# Designing a nanobody against a phosphopantetheine attachment site

The target is a phosphopantetheine attachment site from Alphaproteobacteria.

Target sequence: MPAHDLTPRRCWDALLEAVTEILDDLGEEPGDMTRQTQINADLGLSSVEAIHLAITLENRLHIALRFEDLAVRDGDYVDDLALGEIHDFVLKSADIAVEAE

Starting nanobody, numbered sequentially rather than by an antibody scheme: QVQLQESGGGLVQAGGSLRLSCAASGNISGIEGIGWYRQAPGKERELVASISDRGRTFYADSVKGRFTISRDNAKNTVYLQMNSLKPEDTAVYYCAALDSSLGPILAFFRGEFDYWGQGTQVTVSS

Structure prediction before any mutation:
């Protein structure tokens, strides 16, 4: 898919769509989701569901989402991740037009 | 560690069915989920279906309604029943298992399961 099809809004919508799909498969309805919503503390995803989210997002955006540098801060793994942090890292990792402007 | 032994692949005509099996052995007490990936020639590996240790299932959109994943805990075996097969389902199918020790955040960043079988070929002819 050409890079110009990915915008900050498209990436955000894809993230929300992916989360909604995972929760729907679990028989759960999502509440309001914001940039501050955390995938563990707020969404309650297990490790299996977190894998499903990562894969679904990668498939919708056609990019590889290996964020290992983001997952480790000061030598320790982070405990949780907000949707806004995922969104920001997706934009940076994909070198989306925001950075090229 | 964990060993995964796949079986059930083969050649089938479009519209047909196959049942794949994945037997897990070794130190399996920390396994949170088992799933099936597939890789068609020239394409990226994709997660097709998975089942968690609590029995929750996931299916890729391309297989929903046609594939069913299930588990026999007595045999430590996961099955993938593949019905209404299409030529597009032709791929090497890999059983994979997820170690619970990483937690959800690290699992998200890795984006794939930890242990992998050798793969079994599924070929769907028209």
């Amino acid at each position: 898919m050409p890079a110009h099809d990915l915008t900050p809004r498209r990436c955000w919508d894809a993230l929300l769509e992916a989360v909604t799909e995972i929760l729907d498969d679990l028989g759960e309805e999502p509440g309001d989701m914001t940039r501050q919503t955390q995938i563990n503390a707020d969404l309650g995803l297990s490790s299996v569901e977190a894998i499903h989210l990562a894969i679904t997002l990668e498939n919708r955006l056609h990019i590889a989402l290996r964020f290992e540098d983001l997952a480790v801060r000061d030598g320790d793994y982070v405990d949780d991740l907000a949707l806004g942090e995922i969104h920001d890292f997706v934009l940076k990792s994909a070198d989306i037009a925001v950075e090229a402007e | 560690q964990v060993q995964l032994q796949e079986s059930g692949g083969g050649l089938v005509q479009a519209g047909g069915s196959l049942r794949l099996s994945c037997a897990a052995s070794g130190n399996i007490s920390g396994i949170e989920g088992i799933g099936w990936y597939r890789q068609a020639p020239g394409k990226e590996r994709e997660l097709v279906a998975s089942i968690s240790d609590r029995g929750r299932t996931f299916y890729a959109d391309s297989v929903k309604g046609r594939f069913t994943i299930s588990r026999d805990n007595a045999k430590n075996t996961v099955y993938l029943q593949m019905n209404s097969l299409k030529p597009e389902d032709t791929a090497v199918y890999y059983c994979a298992a997820l170690d619970s020790s990483l937690g959800p955040i690290l699992a998200f960043f890795r984006g794939e399961f930890d242990y992998w079988g050798q793969g079994t070929q599924v070929t769907v002819s028209s």

All complexes here are computer models, so structures and binding outcomes alike are predictions, not measurements.

## Design 1

Due to S50Y+R56V+E112R, the predicted interaction is essentially unchanged, and the starting design stays. In CDR2, Tyr50 keeps serine's hydrogen bond to target His52 and adds packing against that residue and Val48. Valine at 56 gives up arginine's salt bridges to target Glu28 and Glu49, resting instead on Asp25 and Leu26. Binder position 112 only grazes the target either way. Gains and losses may cancel.

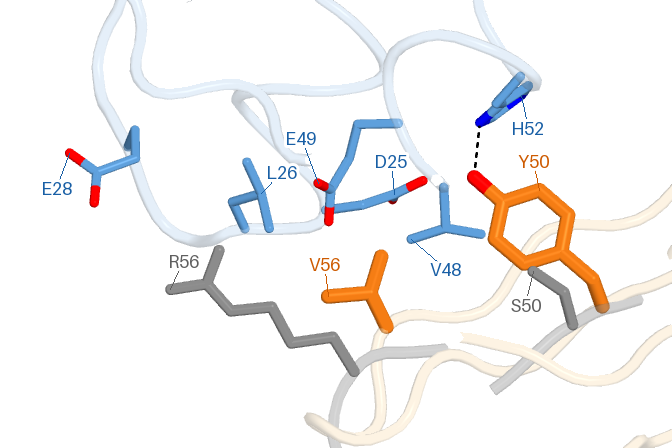
R56V and S50Y near target Asp25, Leu26, Glu28, Val48, Glu49 and His52, with old side chains gray, new ones orange and target residues blue. Throughout, dashed lines are the polar contacts of just the one model drawn; some don't hold up in repeat predictions, and the text doesn't count them.

## Design 2

S52R: predicted binding deteriorates sharply versus the starting design. The binder's small CDR2 serine sits against target Val48, and with arginine no reliable complex emerges. A long, charged side chain probably lacks room here.

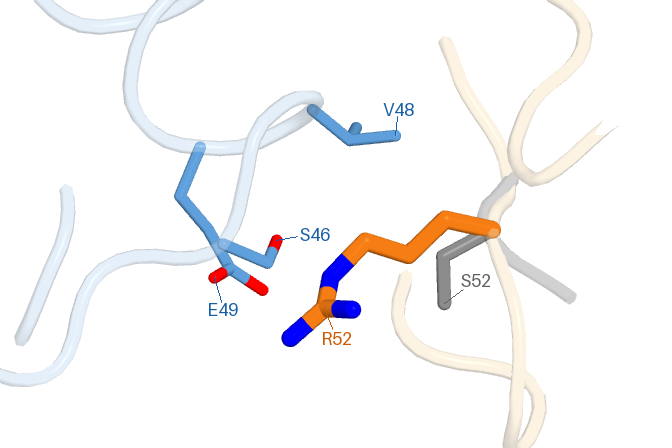
S52R laid onto the earlier pose, beside target Ser46, Val48 and Glu49.

## Design 3

Following F108I, the complex is predicted to be much less stable. Phe108, in the binder's CDR3, fills a hydrophobic patch formed by target Ala50, Leu53, Ala54, Phe67, Leu81 and Ile86. The isoleucine variant finds no convincing placement. Isoleucine is also hydrophobic, but it branches at the beta carbon, next to the backbone, and that shape may fit poorly.

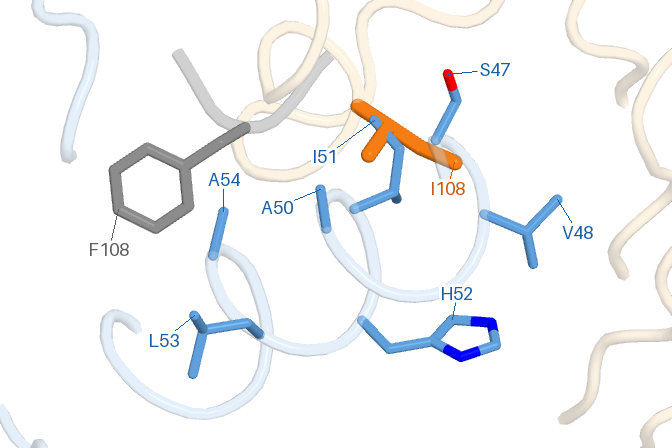
F108I laid onto the earlier pose, near target Ala50, Ile51, Leu53 and Ala54.

## Design 4

Given R56N+F108L, the variant is expected to surpass the starting design in binding, and it becomes the best design so far. Asn56 trades arginine's salt bridges for hydrogen bonds to target Asp25 and His52, using an amide that can both donate and accept. Leu108 covers less than phenylalanine, retaining target Ala50 and Phe67.

The binder also shifts: its Ser52 now hydrogen-bonds to target Glu49 and its Arg54 meets Leu26, while some packing on target Ser47, Ile51 and Ile55 disappears. The new seating may matter, and neither mutation can be credited alone.

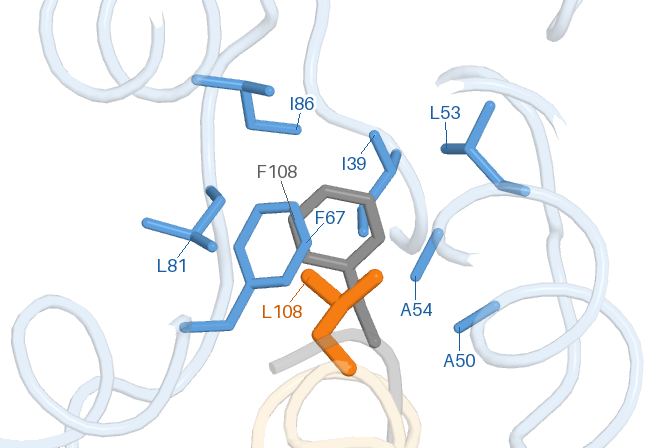
F108L among target Ala50, Leu53, Ala54, Phe67, Leu81 and Ile86.

## Design 5

Due to N56I+I105V+A107N, the predicted interaction is severely undermined, leaving no trustworthy model of the complex. Isoleucine cannot make the side-chain hydrogen bonds of binder Asn56. Valine shortens the CDR3 side chain lying along target residues 78 to 81, and asparagine adds bulk where binder Ala107 meets target Ser47 and Ile51. Any of these could be responsible.

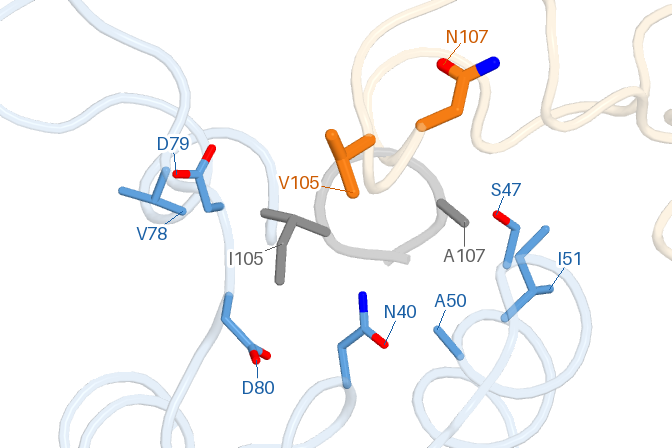
I105V and A107N laid onto the earlier pose, near target Ser47, Ile51, Val78, Asp79 and Asp80.

## Design 6

E32D+F58N+I105L: predicted binding improves over the best design so far, and these mutations are carried forward. In CDR1, the shorter Asp32 keeps the hydrogen bond to the backbone of target Ser47 but loses the one to its side chain. Asn58, in CDR2, touches target His52 and Ile55 as phenylalanine did.

Leu105 leaves target Ala71 and Val78 and reaches Ile39, while staying on residues 79 to 81. Binder Leu108 gains target Ile51, and binder Gly103 loses its bond to Ser47. Better hydrophobic fit in CDR3 is plausible, although no mutation is isolated.

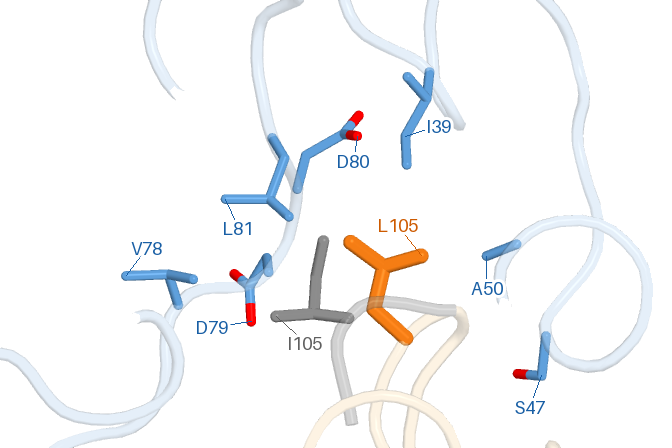
I105L beside target Ile39, Val78, Asp79, Asp80 and Leu81.

## Design 7

Following R54K, the modelled complex is less stable than that of Design 6. Arg54, in the binder's CDR2, packs against target Leu26, hydrogen-bonds to the Gly44 backbone, and forms salt bridges with Glu28 and Glu49. Lysine keeps all but the Glu28 bridge. Charge alone seems insufficient: arginine's broad guanidinium group can span partners that a single amine may not.

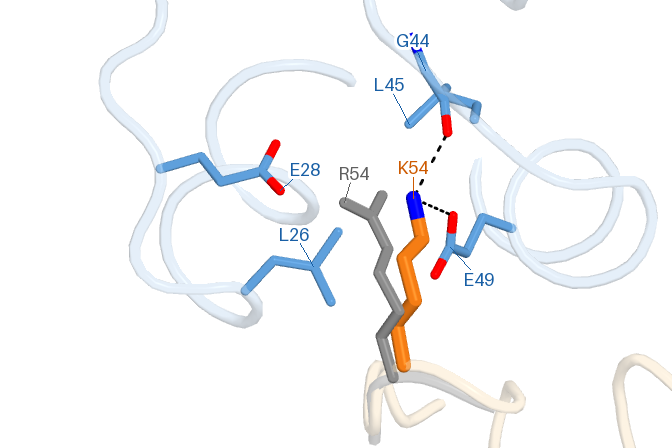
R54K with target Leu26, Glu28, Gly44 and Glu49.

## Design 8

Given G55A+N56S, the variant is expected to fall far short of the best design so far in binding. Ser56 still hydrogen-bonds to target His52 but no longer reaches Asp25 or Glu49, and the backbone of binder Thr57 also loses its bond to Asp25. Ala55 makes no lasting contact where glycine brushed the target. Losing the hold on Asp25 may be costly, and replacing glycine could also strain the CDR2 turn.

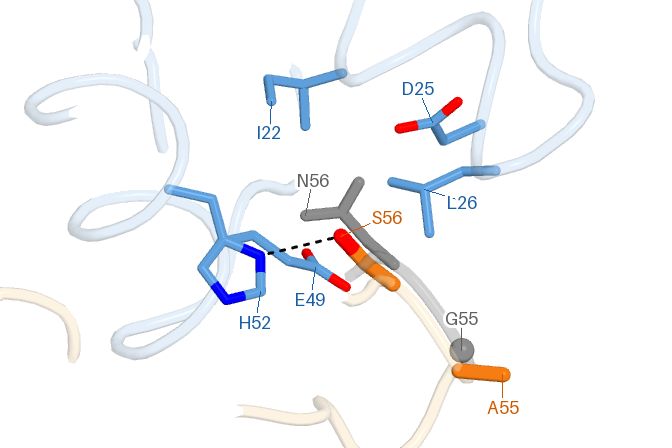
N56S and G55A near target Asp25, Leu26, Glu49 and His52.

## Design 9

Due to T57L+L106T+L108M, the predicted interaction is weakened. Binder position 57 bonds to target Asp25 through its backbone, so leucine preserves that link, and position 106 remains marginal. The flexible Met108 keeps target Ala50 and Phe67 but loses Ile51. However, binder Ala107 picks up Ile51 and Gly103 regains its bond to target Ser47, so the contacts do not clearly explain the decline.

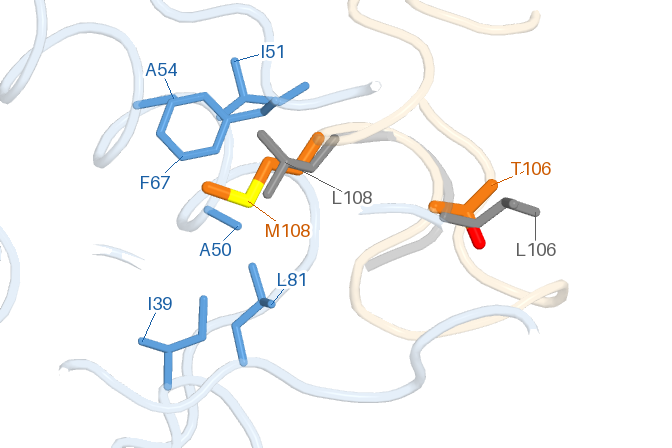
L108M and L106T near target Ala50, Ile51, Phe67 and Leu81.

## Design 10

R54I: predicted binding deteriorates greatly versus the best design so far, and the binder has no dependable placement. Isoleucine offers neither a charge for target Glu28 and Glu49 nor a side-chain donor for Gly44. Lysine, which keeps both properties, costs less, suggesting that this acidic region wants a positive partner.

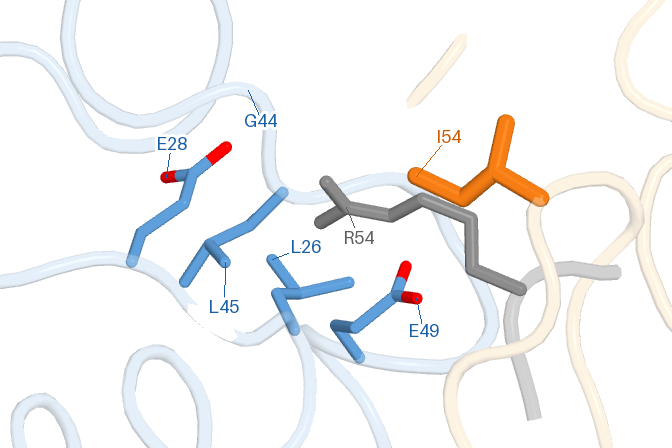
R54I with target Leu26, Glu28, Gly44 and Glu49.

## Design 11

Following S100N+F113L, the complex is expected to be far less stable, and no credible arrangement is found. In Design 6, binder Ser100 and Phe113 only skim target Ser47 and Ile51, respectively. Such light contacts do not explain the result; one or both residues may support the shape of CDR3.

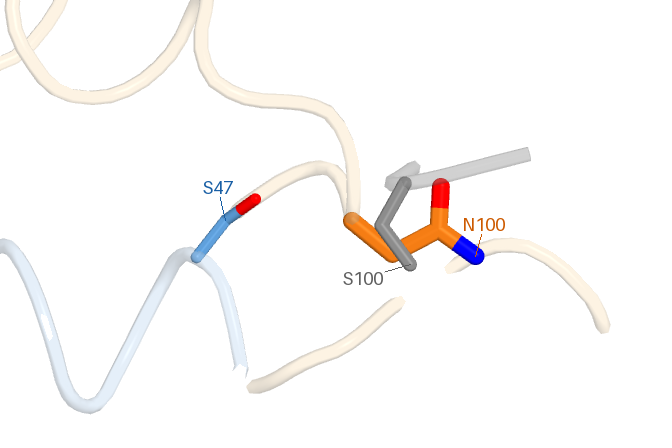
S100N beside target Ser47.

## Design 12

Given S52T, the variant is expected to bind much less well than the best design so far. Threonine retains a hydroxyl and still touches target Val48, yet loses serine's packing and hydrogen bond with Glu49. Binder Asp32 loses its bond to the target Ser47 backbone, and binder Arg54 releases Leu26 and Gly44. New contacts from binder Leu47 and Leu105 do not compensate. As with arginine, crowding is a likely cause, here from just an added methyl group.

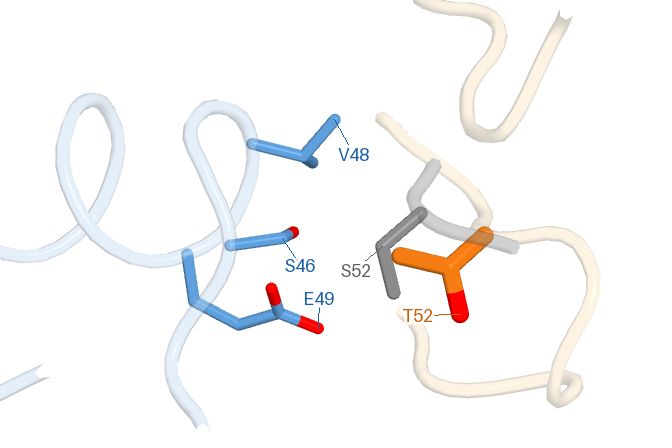
S52T beside target Ser46, Val48 and Glu49.

## Design 13

Due to A107G, the predicted interaction is reinforced, making this the best design so far. Binder Ala107 by now only brushes target Ser47 and Ile51, whereas glycine hydrogen-bonds to Ser47 through its backbone. Removing the methyl group probably gives CDR3 the room or flexibility to make that bond.

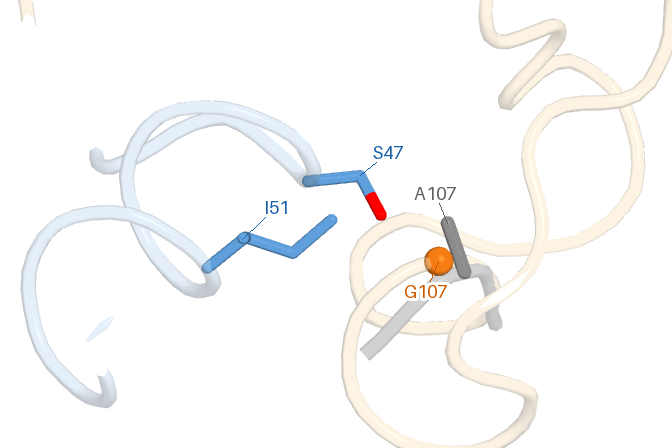
A107G next to target Ser47 and Ile51.

## Design 14

D32E+R54K: predicted binding declines relative to Design 13. Glu32 keeps the bond to the target Ser47 backbone but loses aspartate's packing on Ser46 and Ser47. Lys54 loses target Leu26 and Glu28. Binder Asp53 also approaches the like-charged target Glu49, while binder Leu106 gains a backbone bond to Ser47. Since R54K alone is unfavorable in Design 7, the effect of D32E remains unclear.

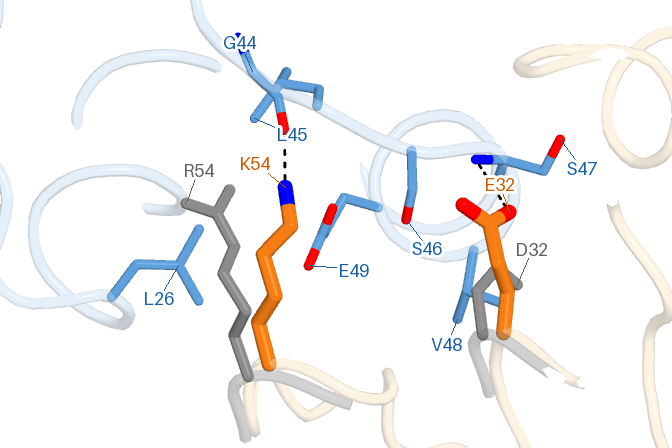
R54K and D32E near target Leu26, Gly44, Ser46, Ser47 and Glu49.

## Design 15

Following R54K alone, now on the Gly107 background, the modelled complex is less stable. Lysine again misses target Glu28. The backbones of binder Leu105 and Leu106 gain bonds to target Ser47, while binder Asp32 loses its packing there. The repeated pattern supports a role for the Glu28 salt bridge.

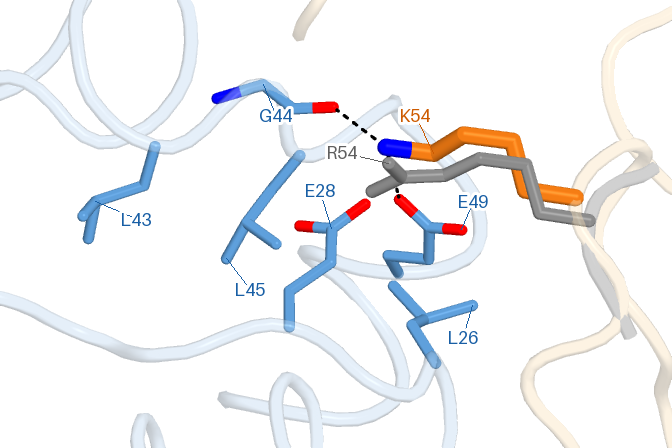
R54K with target Leu26, Glu28, Gly44 and Glu49.

## Design 16

Given N56Y+G107A, the variant is expected to fall far behind the best design so far in binding. Tyr56 packs more widely, reaching target Ile22, and still bonds to His52. However, both it and binder Thr57 lack the hydrogen bonds to target Asp25, and binder Arg54 loses its bridge to Glu49. Ala107 gives up the backbone bond to target Ser47, undoing Design 13. Both mutations may contribute, and the extra packing does not make up the loss.

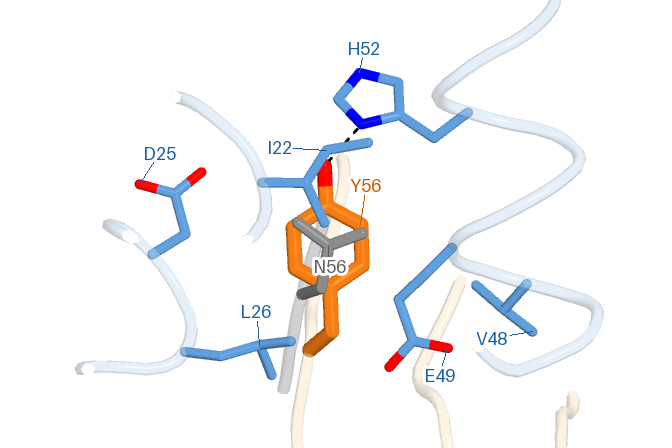
N56Y among target Ile22, Asp25, Leu26, Glu49 and His52.

## Design 17

Due to S50N+L108I, the predicted interaction is badly undermined. Asn50 touches target His52 without serine's hydrogen bond. Ile108 meets the same target residues as leucine, Ala50, Ile51 and Phe67, but binder Leu105 loses target Leu81. Beta branching may again disturb CDR3, as suspected in Design 3, although S50N could share the blame.

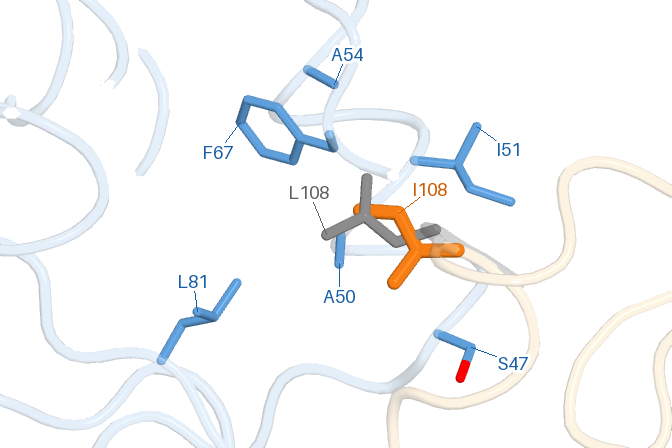
L108I near target Ala50, Ile51, Phe67 and Leu81.

## What the target wants from a binder

The best design overall is Design 13, carrying E32D+R56N+F58N+I105L+A107G+F108L. It is predicted to bind far better than the starting nanobody, with moderate confidence in the modelled interface.

Final sequence: QVQLQESGGGLVQAGGSLRLSCAASGNISGIDGIGWYRQAPGKERELVASISDRGNTNYADSVKGRFTISRDNAKNTVYLQMNSLKPEDTAVYYCAALDSSLGPLLGLFRGEFDYWGQGTQVTVSS

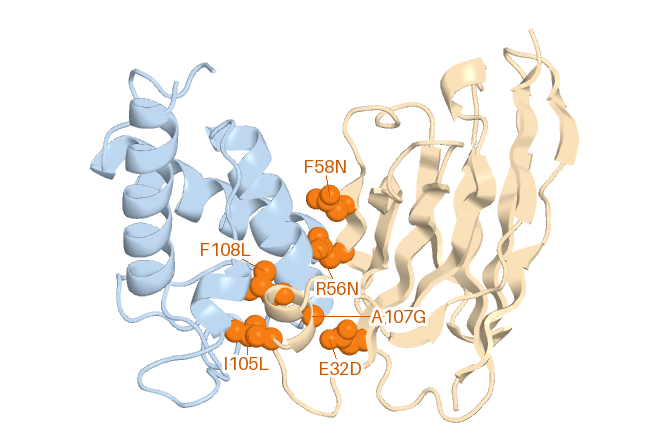
The final complex, with the target pale blue, the binder pale orange and side chains that differ from the start as orange spheres.

In CDR2, the predictions favor a precise polar fit. Binder Arg54 spans target Glu28 and Glu49, and the small Ser52 fits against target Val48 while bonding to Glu49. Binder Asn56 links target Asp25 and His52, supported by Ser50 and the Thr57 backbone, though its benefit is never tested alone.

Around target Ser47, they favor close backbone hydrogen bonding, involving binder Asp32, Pro104 and especially Gly107. The rest of the CDR3 contact is largely hydrophobic: binder Leu105 lies on target Ile39 and Leu81, Leu108 on Ala50, Ile51 and Phe67, and Phe109 on Leu70, Ala71, Val78 and Leu81.

On the binder, the predictions argue against enlarging Ser52 or Gly107, replacing Arg54 even with lysine, and placing isoleucine at 108. They also disfavor changes that break CDR2's hydrogen bonds to target Asp25, or that alter Ser100 and Phe113 together.